# Variants of a minibinder against archaeal cytidylate kinase

The target is cytidylate kinase from Archaea.

Target sequence: MTKSIVISGPPAVGKTTVAKGLAEEFSLQYLSGGDVLKEMAKEQGFDSAGDDWWDTEEGMKFLNQREKNSEFDKKLDEKLTKLFNEGGMVITSYTLPWLIKDGIRIWLEGSHESSTKRMQTRDDMSSEDAYQITKQRFDKNKALYKKLYDFDFGDDKSVFDVIINTDNLTAQQVIDVAKETVRKLL

Starting binder sequence: KFEGFSKKDRKEAERYLKELHDGGVYIDYPPRYGAEDFQKILDEAVDKRLETKEKLNKILIKNGKPPR

This is the structural model for those sequences.
Amino acid sequence: MTKSIVISGPPAVGKTTVAKGLAEEFSLQYLSGGDVLKEMAKEQGFDSAGDDWWDTEEGMKFLNQREKNSEFDKKLDEKLTKLFNEGGMVITSYTLPWLIKDGIRIWLEGSHESSTKRMQTRDDMSSEDAYQITKQRFDKNKALYKKLYDFDFGDDKSVFDVIINTDNLTAQQVIDVAKETVRKLL
Amino acid sequence: KFEGFSKKDRKEAERYLKELHDGGVYIDYPPRYGAEDFQKILDEAVDKRLETKEKLNKILIKNGKPPR
Repeated sequence: MTKSIVISGPPAVGKTTVAKGLAEEFSLQYLSGGDVLKEMAKEQGFDSAGDDWWDTEEGMKFLNQREKNSEFDKKLDEKLTKLFNEGGMVITSYTLPWLIKDGIRIWLEGSHESSTKRMQTRDDMSSEDAYQITKQRFDKNKALYKKLYDFDFGDDKSVFDVIINTDNLTAQQVIDVAKETVRKLL
Repeated sequence: KFEGFSKKDRKEAERYLKELHDGGVYIDYPPRYGAEDFQKILDEAVDKRLETKEKLNKILIKNGKPPR
């Protein structure tokens, strides 16, 4: 079975675009941790439809409730770990790189400025609002994962096999770099 | 983080951890087209990082800590 690949990085750094490129190149199955989490929120009675749900008032309520109740995060991570260990997956996940023991771990490095520009293009919001949302999401993730698992999200990059700085690369260039590094590690 | 390690093991582990934090594979620009140099540079960077990670993990395991 082909090793699975996990891609992590700050919000809006282009994880999904890279993950889909890798899945296509190596004939792997793509899975978003956020999509699984939305499915779990739906099971708990939230109306978690659409890609924009995380930015809604309801999505923010779920994220705040999640911070106070670790059940969702642990169930999500159990599901992702099981699927990852079966092999043949490309998974986007903030936490999985610190939770697995085997597989390919990629961190996409990006400045908040670059992430802000990506969010503005997709989400049609002001530059200041996009910057604040990106930073808030990153900071909340750091606090949550330190509390849940005692790792330093974004600061502890020692677990990663590859770190790709995206600030000076096009999306296609990032995909190409990722493909070549994965080809060496498979 | 490295409490309980010998002085030698702590110094080595801290050095490797710093190398991993400082010396990731930063590919700010791919070389132009047809680039054996790009592939060689990438391969060397990946190999260096894997070697450092393995050295850190050996020290961690020796001292009863999980590998990274």

All structures and mutation effects described here are computed predictions, not measurements.

1. R68Y is expected to reduce affinity relative to the starting design. Arg68, in the binder's C-terminal loop, forms a salt bridge with target Asp156 and a hydrogen bond with target Ser158. The variant cannot be placed reliably, but a neutral tyrosine cannot keep the salt bridge, which may explain the loss. The starting design remains the current lead.

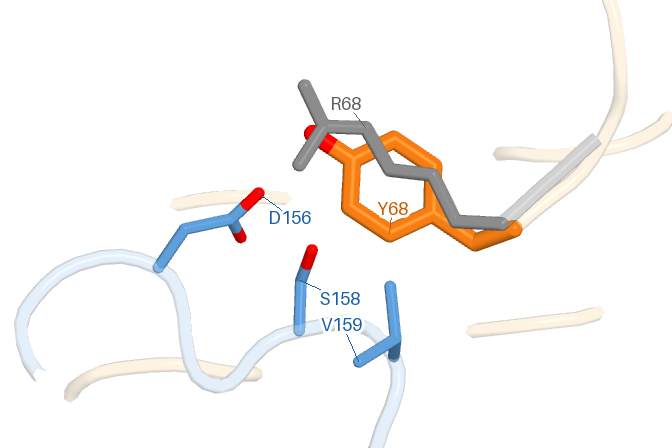
R68Y is overlaid on the earlier design's pose near target Asp156, Ser158 and Val159, with the old side chain gray, the new one orange and target residues blue. Throughout, dashed lines are the polar contacts of just the one model drawn; the discussion ignores those that don't recur across predictions.

2. The double mutation K53Y/R68S is expected to hurt. Lys53, in binder helix 2, lies near the target's like-charged Arg105, but pairs with its Asp161 and hydrogen bonds to its Val159 backbone. The new contacts are uncertain. Removing the positive partners of both target Asp161 and Asp156 is a plausible cause, although the two effects cannot be separated.

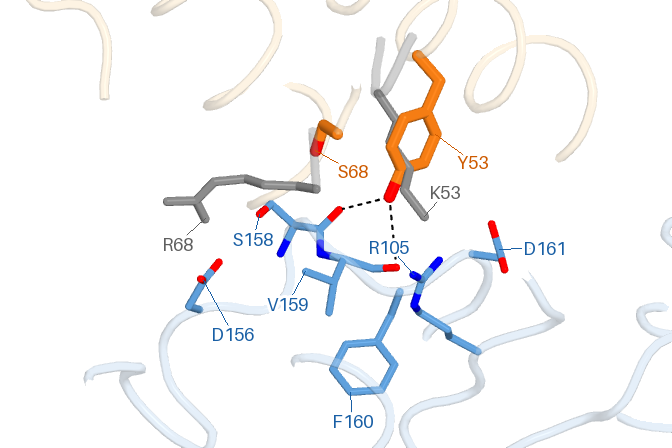
K53Y/R68S is shown with target Arg105, Asp156, Ser158, Val159 and Asp161.

3. F38W is expected to make little difference. Phe38, in binder helix 2, rests against the hydrophobic side chain of target Val177. The site may tolerate a larger aromatic ring, but where the tryptophan would sit is unclear, and phenylalanine is retained.

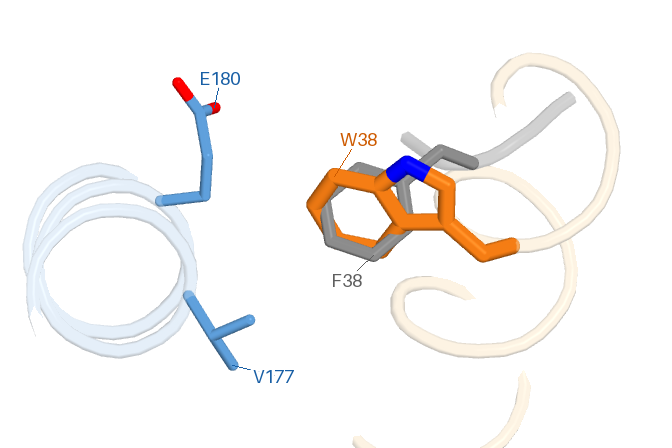
F38W is shown beside target Val177 and Glu180.

4. H21N is expected to enhance affinity greatly. In binder helix 1, His21 lies against target Asp156 and hydrogen bonds to the backbone of target Asp155. Asn21 bonds instead to the backbone of Lys157 and Ser158, further along the same target loop. Its compact amide can both donate and accept hydrogen bonds, and probably fits this backbone better than the ring does. The variant becomes the current lead.

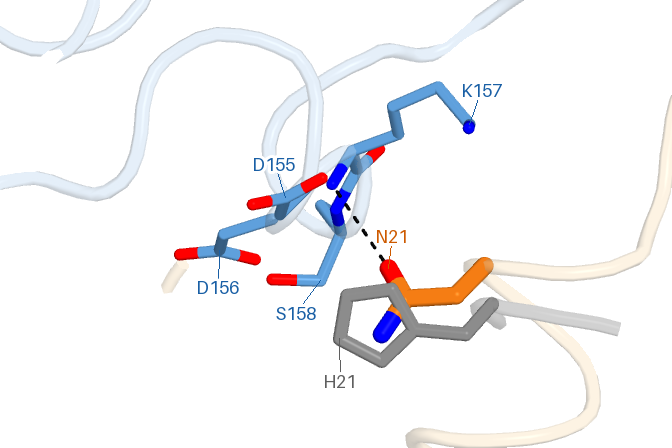
H21N is shown with target Asp155, Asp156, Lys157 and Ser158.

5. With Q39S, predicted affinity is essentially unchanged. Gln39, in binder helix 2, only grazes target Glu180, whereas serine hydrogen bonds to it. Elsewhere, binder Lys1 gains a salt bridge with target Asp152, and binder Leu50 loses its contact with target Leu185. These changes may offset one another, and the mutation is not kept.

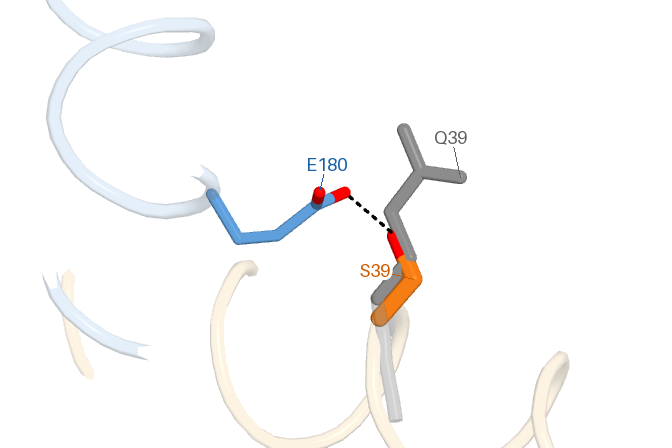
Q39S is shown beside target Glu180.

6. L20V/N21D is expected to hurt severely. In helix 1 of the current lead, Leu20 sits against target Ser158 while Asn21 bonds to the nearby target backbone. No dependable arrangement emerges for the variant. Valine has less reach, and aspartate replaces a hydrogen bond donor with a negative charge near target Asp155 and Asp156, so either mutation could contribute.

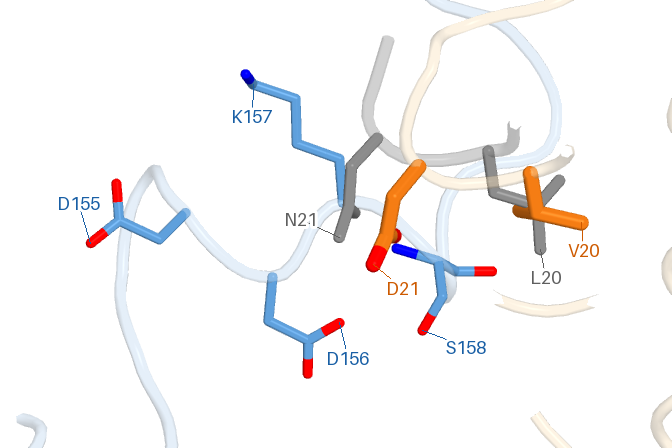
L20V/N21D is shown with target residues Asp155 through Ser158.

7. N21Y/R49E is expected to reduce affinity sharply. Arg49, in binder helix 2, hydrogen bonds to the backbone of target Lys157 and Phe160 and lies against target Asp161 and Ile163. Glutamate cannot donate such bonds and may be repelled by this acidic loop, while tyrosine removes the small amide at binder position 21. Both explanations are tentative because the variant's geometry is unresolved.

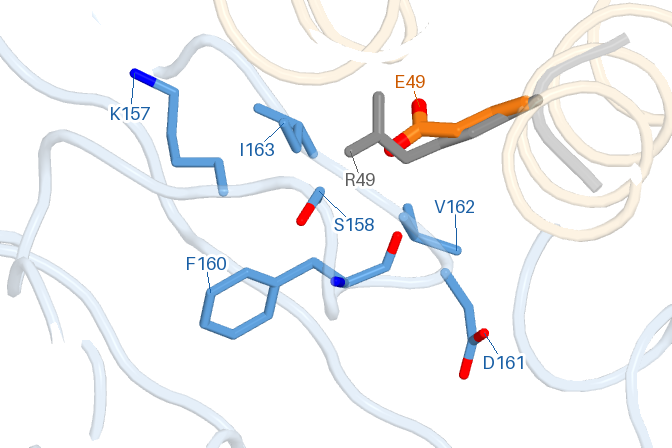
R49E is overlaid on the earlier design's pose near target Lys157, Phe160, Asp161 and Ile163.

8. For R49V/K53M, a large loss of affinity is expected. Both helix 2 residues donate hydrogen bonds to the target's loop backbone in the current lead, and Lys53 also pairs with target Asp161. The replacements cannot be located with confidence, but neither hydrophobic side chain offers that polar chemistry.

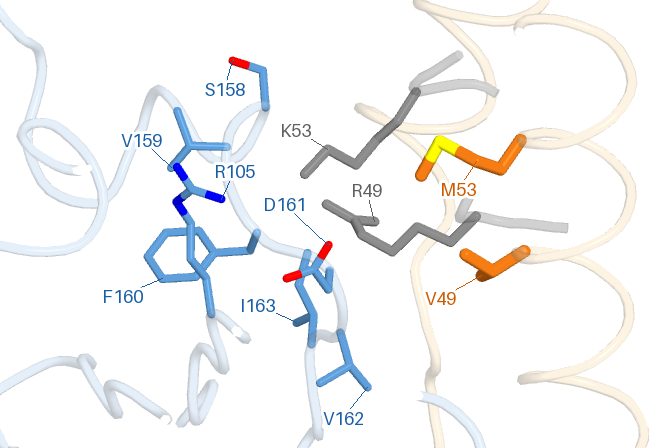
R49V/K53M is shown with target Arg105 and residues Ser158 through Ile163.

9. R49I alone is expected to hurt badly, so losing this arginine is costly even without a second mutation. The variant's contacts are undetermined. A short, branched hydrocarbon presumably cannot replace the long side chain whose guanidinium group reaches the backbone of target Lys157 and Phe160.

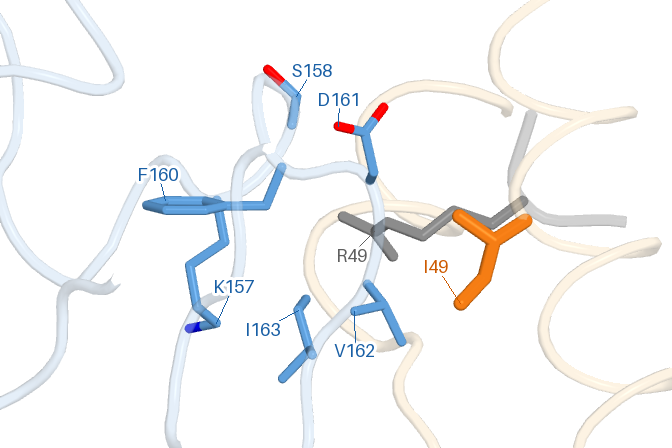
R49I is shown with target Lys157, Phe160, Asp161 and Ile163.

10. N21G is expected to reduce affinity substantially. Glycine removes the amide that bonds to the backbone of target Lys157 and Ser158, and may also loosen binder helix 1. Although no reliable complex is predicted, the result suggests that asparagine offers more than simply being smaller than histidine.

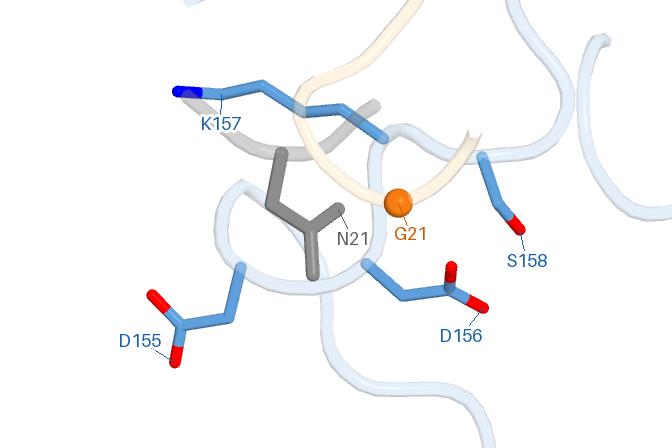
N21G is shown with target residues Asp155 through Ser158.

11. D43E is expected neither to help nor to hurt. Either acidic side chain at this position in binder helix 2 rests against target Lys184. With charge and contact preserved, the extra methylene appears to add nothing, and Asp43 stays.

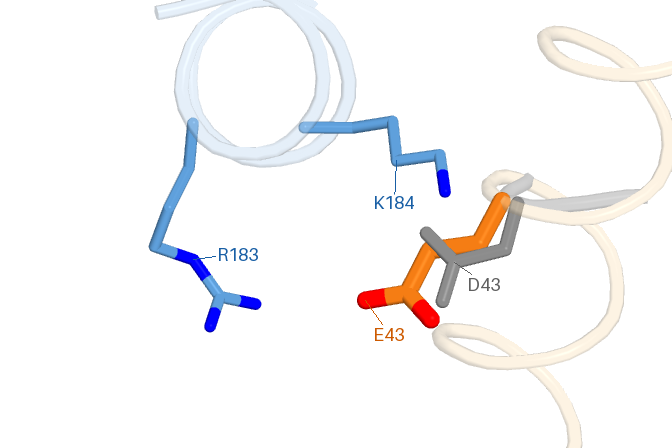
D43E is shown beside target Arg183 and Lys184.

12. K53N is expected to hurt considerably. Asparagine is neutral and shorter than lysine, so it cannot form the salt bridge with target Asp161 and may fall short of the target Val159 backbone, though its placement is uncertain. Any relief of repulsion from target Arg105 seems too small to compensate.

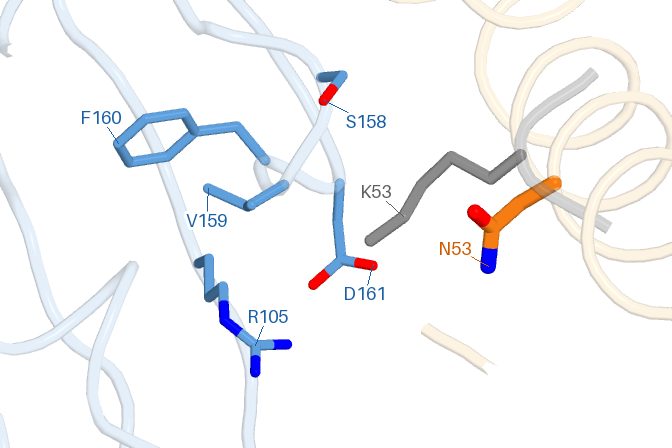
K53N is shown with target Arg105, Val159 and Asp161.

13. With K53G, affinity is expected to fall steeply. Where lysine engages target Val159 and Asp161, glycine makes no persistent contact with the target, and it may also destabilize binder helix 2. Together with the asparagine variant, this points to a need for a long, positively charged side chain.

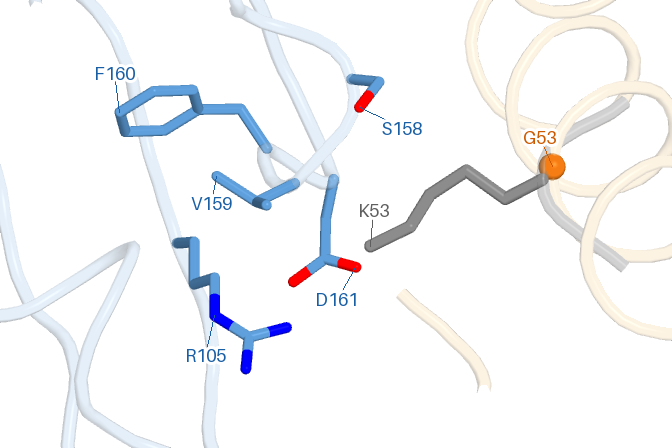
K53G is shown with target Arg105 and residues Ser158 through Asp161.

14. V25G/K53R is expected to enhance affinity. Arg53 keeps the lysine's interactions with target Val159 and Asp161 and remains near target Arg105. In the binder's central loop, Val25 forms backbone hydrogen bonds with the target strand at Ile163 and Asn165, whereas Gly25 only brushes target Val162 and Ile163. Binder Ile27 takes over that backbone pairing, and binder Tyr26 settles against target Ile163. Meanwhile, binder Tyr29 loses contact with target Gln173, as does binder Val46 with target Thr181 and Leu185. Glycine's flexibility may let the loop shift along the strand, but neither mutation can be credited alone. Both pass into the current lead.

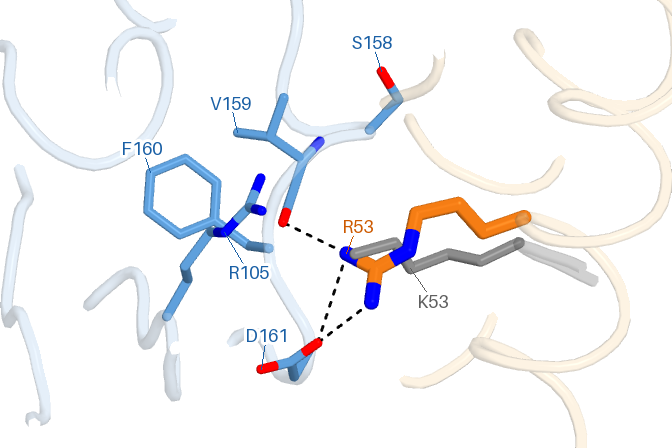
K53R is shown with target Arg105, Val159, Phe160 and Asp161.

15. Y29N is expected to help. Tyr29, in the binder's central loop, makes only glancing contact with target Leu169 and Val177, and Asn29 has no lasting target partner. The gains lie elsewhere: binder Asn21 meets target Asp156, binder Tyr26 meets target Lys157, and binder Asp28 hydrogen bonds to target Asn165. Binder Pro30 loses its contact with target Gln173. The benefit is probably indirect, perhaps because the loop settles more easily without the bulky ring. This variant becomes the current lead.

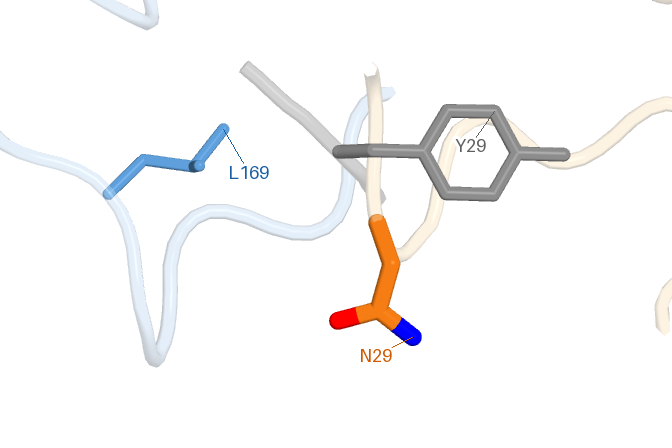
Y29N is shown beside target Leu169.

16. I27M is expected to reduce affinity. Binder Ile27 pairs its backbone with target Ile163 and Asn165 while its side chain rests on target Val177. Met27 keeps a backbone hydrogen bond to Asn165, but merely lies against Ile163 and leaves Val177. Binder Tyr26, Asp28 and Leu42 also lose their respective interactions with target Lys157, Asn165 and Val177. New ones, from binder Asn21, Tyr33 and Asp43 to target Asp155, Glu180 and Lys184 respectively, apparently do not compensate. Beta-branched isoleucine may better support the extended backbone that strand pairing requires, and it is retained.

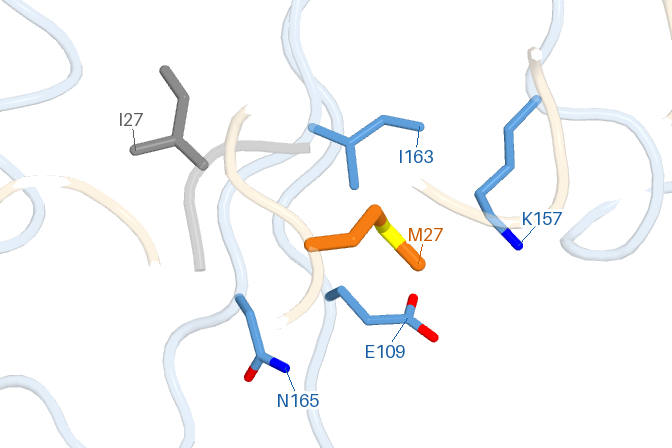
I27M is shown with the old binder overlaid on the new pose, near target Glu109, Lys157, Ile163 and Asn165.

The best design overall is variant 15, which carries H21N/V25G/Y29N/K53R. Its interface is modelled with confidence, and it is expected to bind much more strongly than the starting design.

Final binder sequence: KFEGFSKKDRKEAERYLKELNDGGGYIDNPPRYGAEDFQKILDEAVDKRLETREKLNKILIKNGKPPR

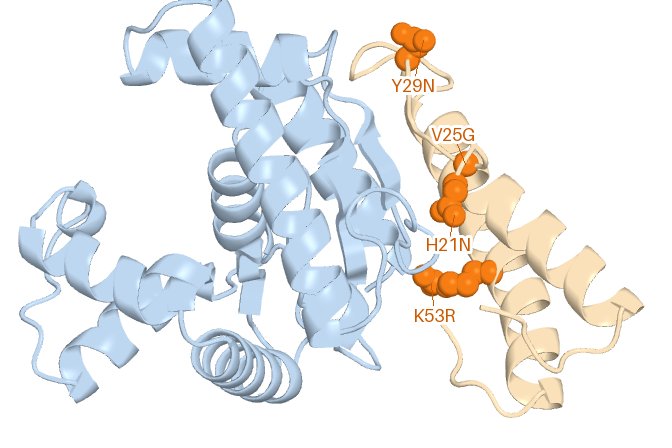
The whole final complex is shown with the target pale blue, the binder pale orange and the side chains that differ from the start as orange spheres.

The predictions favor a binder that meets the target's acidic loop, from Asp155 to Asp161, with hydrogen bond donors and positive charges. On the binder, this means a small amide at position 21, arginine at 49 and 68, and lysine or arginine at 53. They also favor backbone pairing with target Ile163 and Asn165 through binder Ile27, with asparagine preferred over tyrosine at 29. Gly25 is supported only in combination with Arg53.

Along the target helix, binder Phe38, Leu42 and Val46 supply hydrophobic contacts to target Val177, Thr181 and Leu185, and binder Asp47 pairs with target Lys184. The mutations tried on this side, at binder positions 38, 39 and 43, are expected to change little. The predictions argue against removing the positive charge at binder position 49, 53 or 68, giving up the amide at 21, or placing methionine at 27.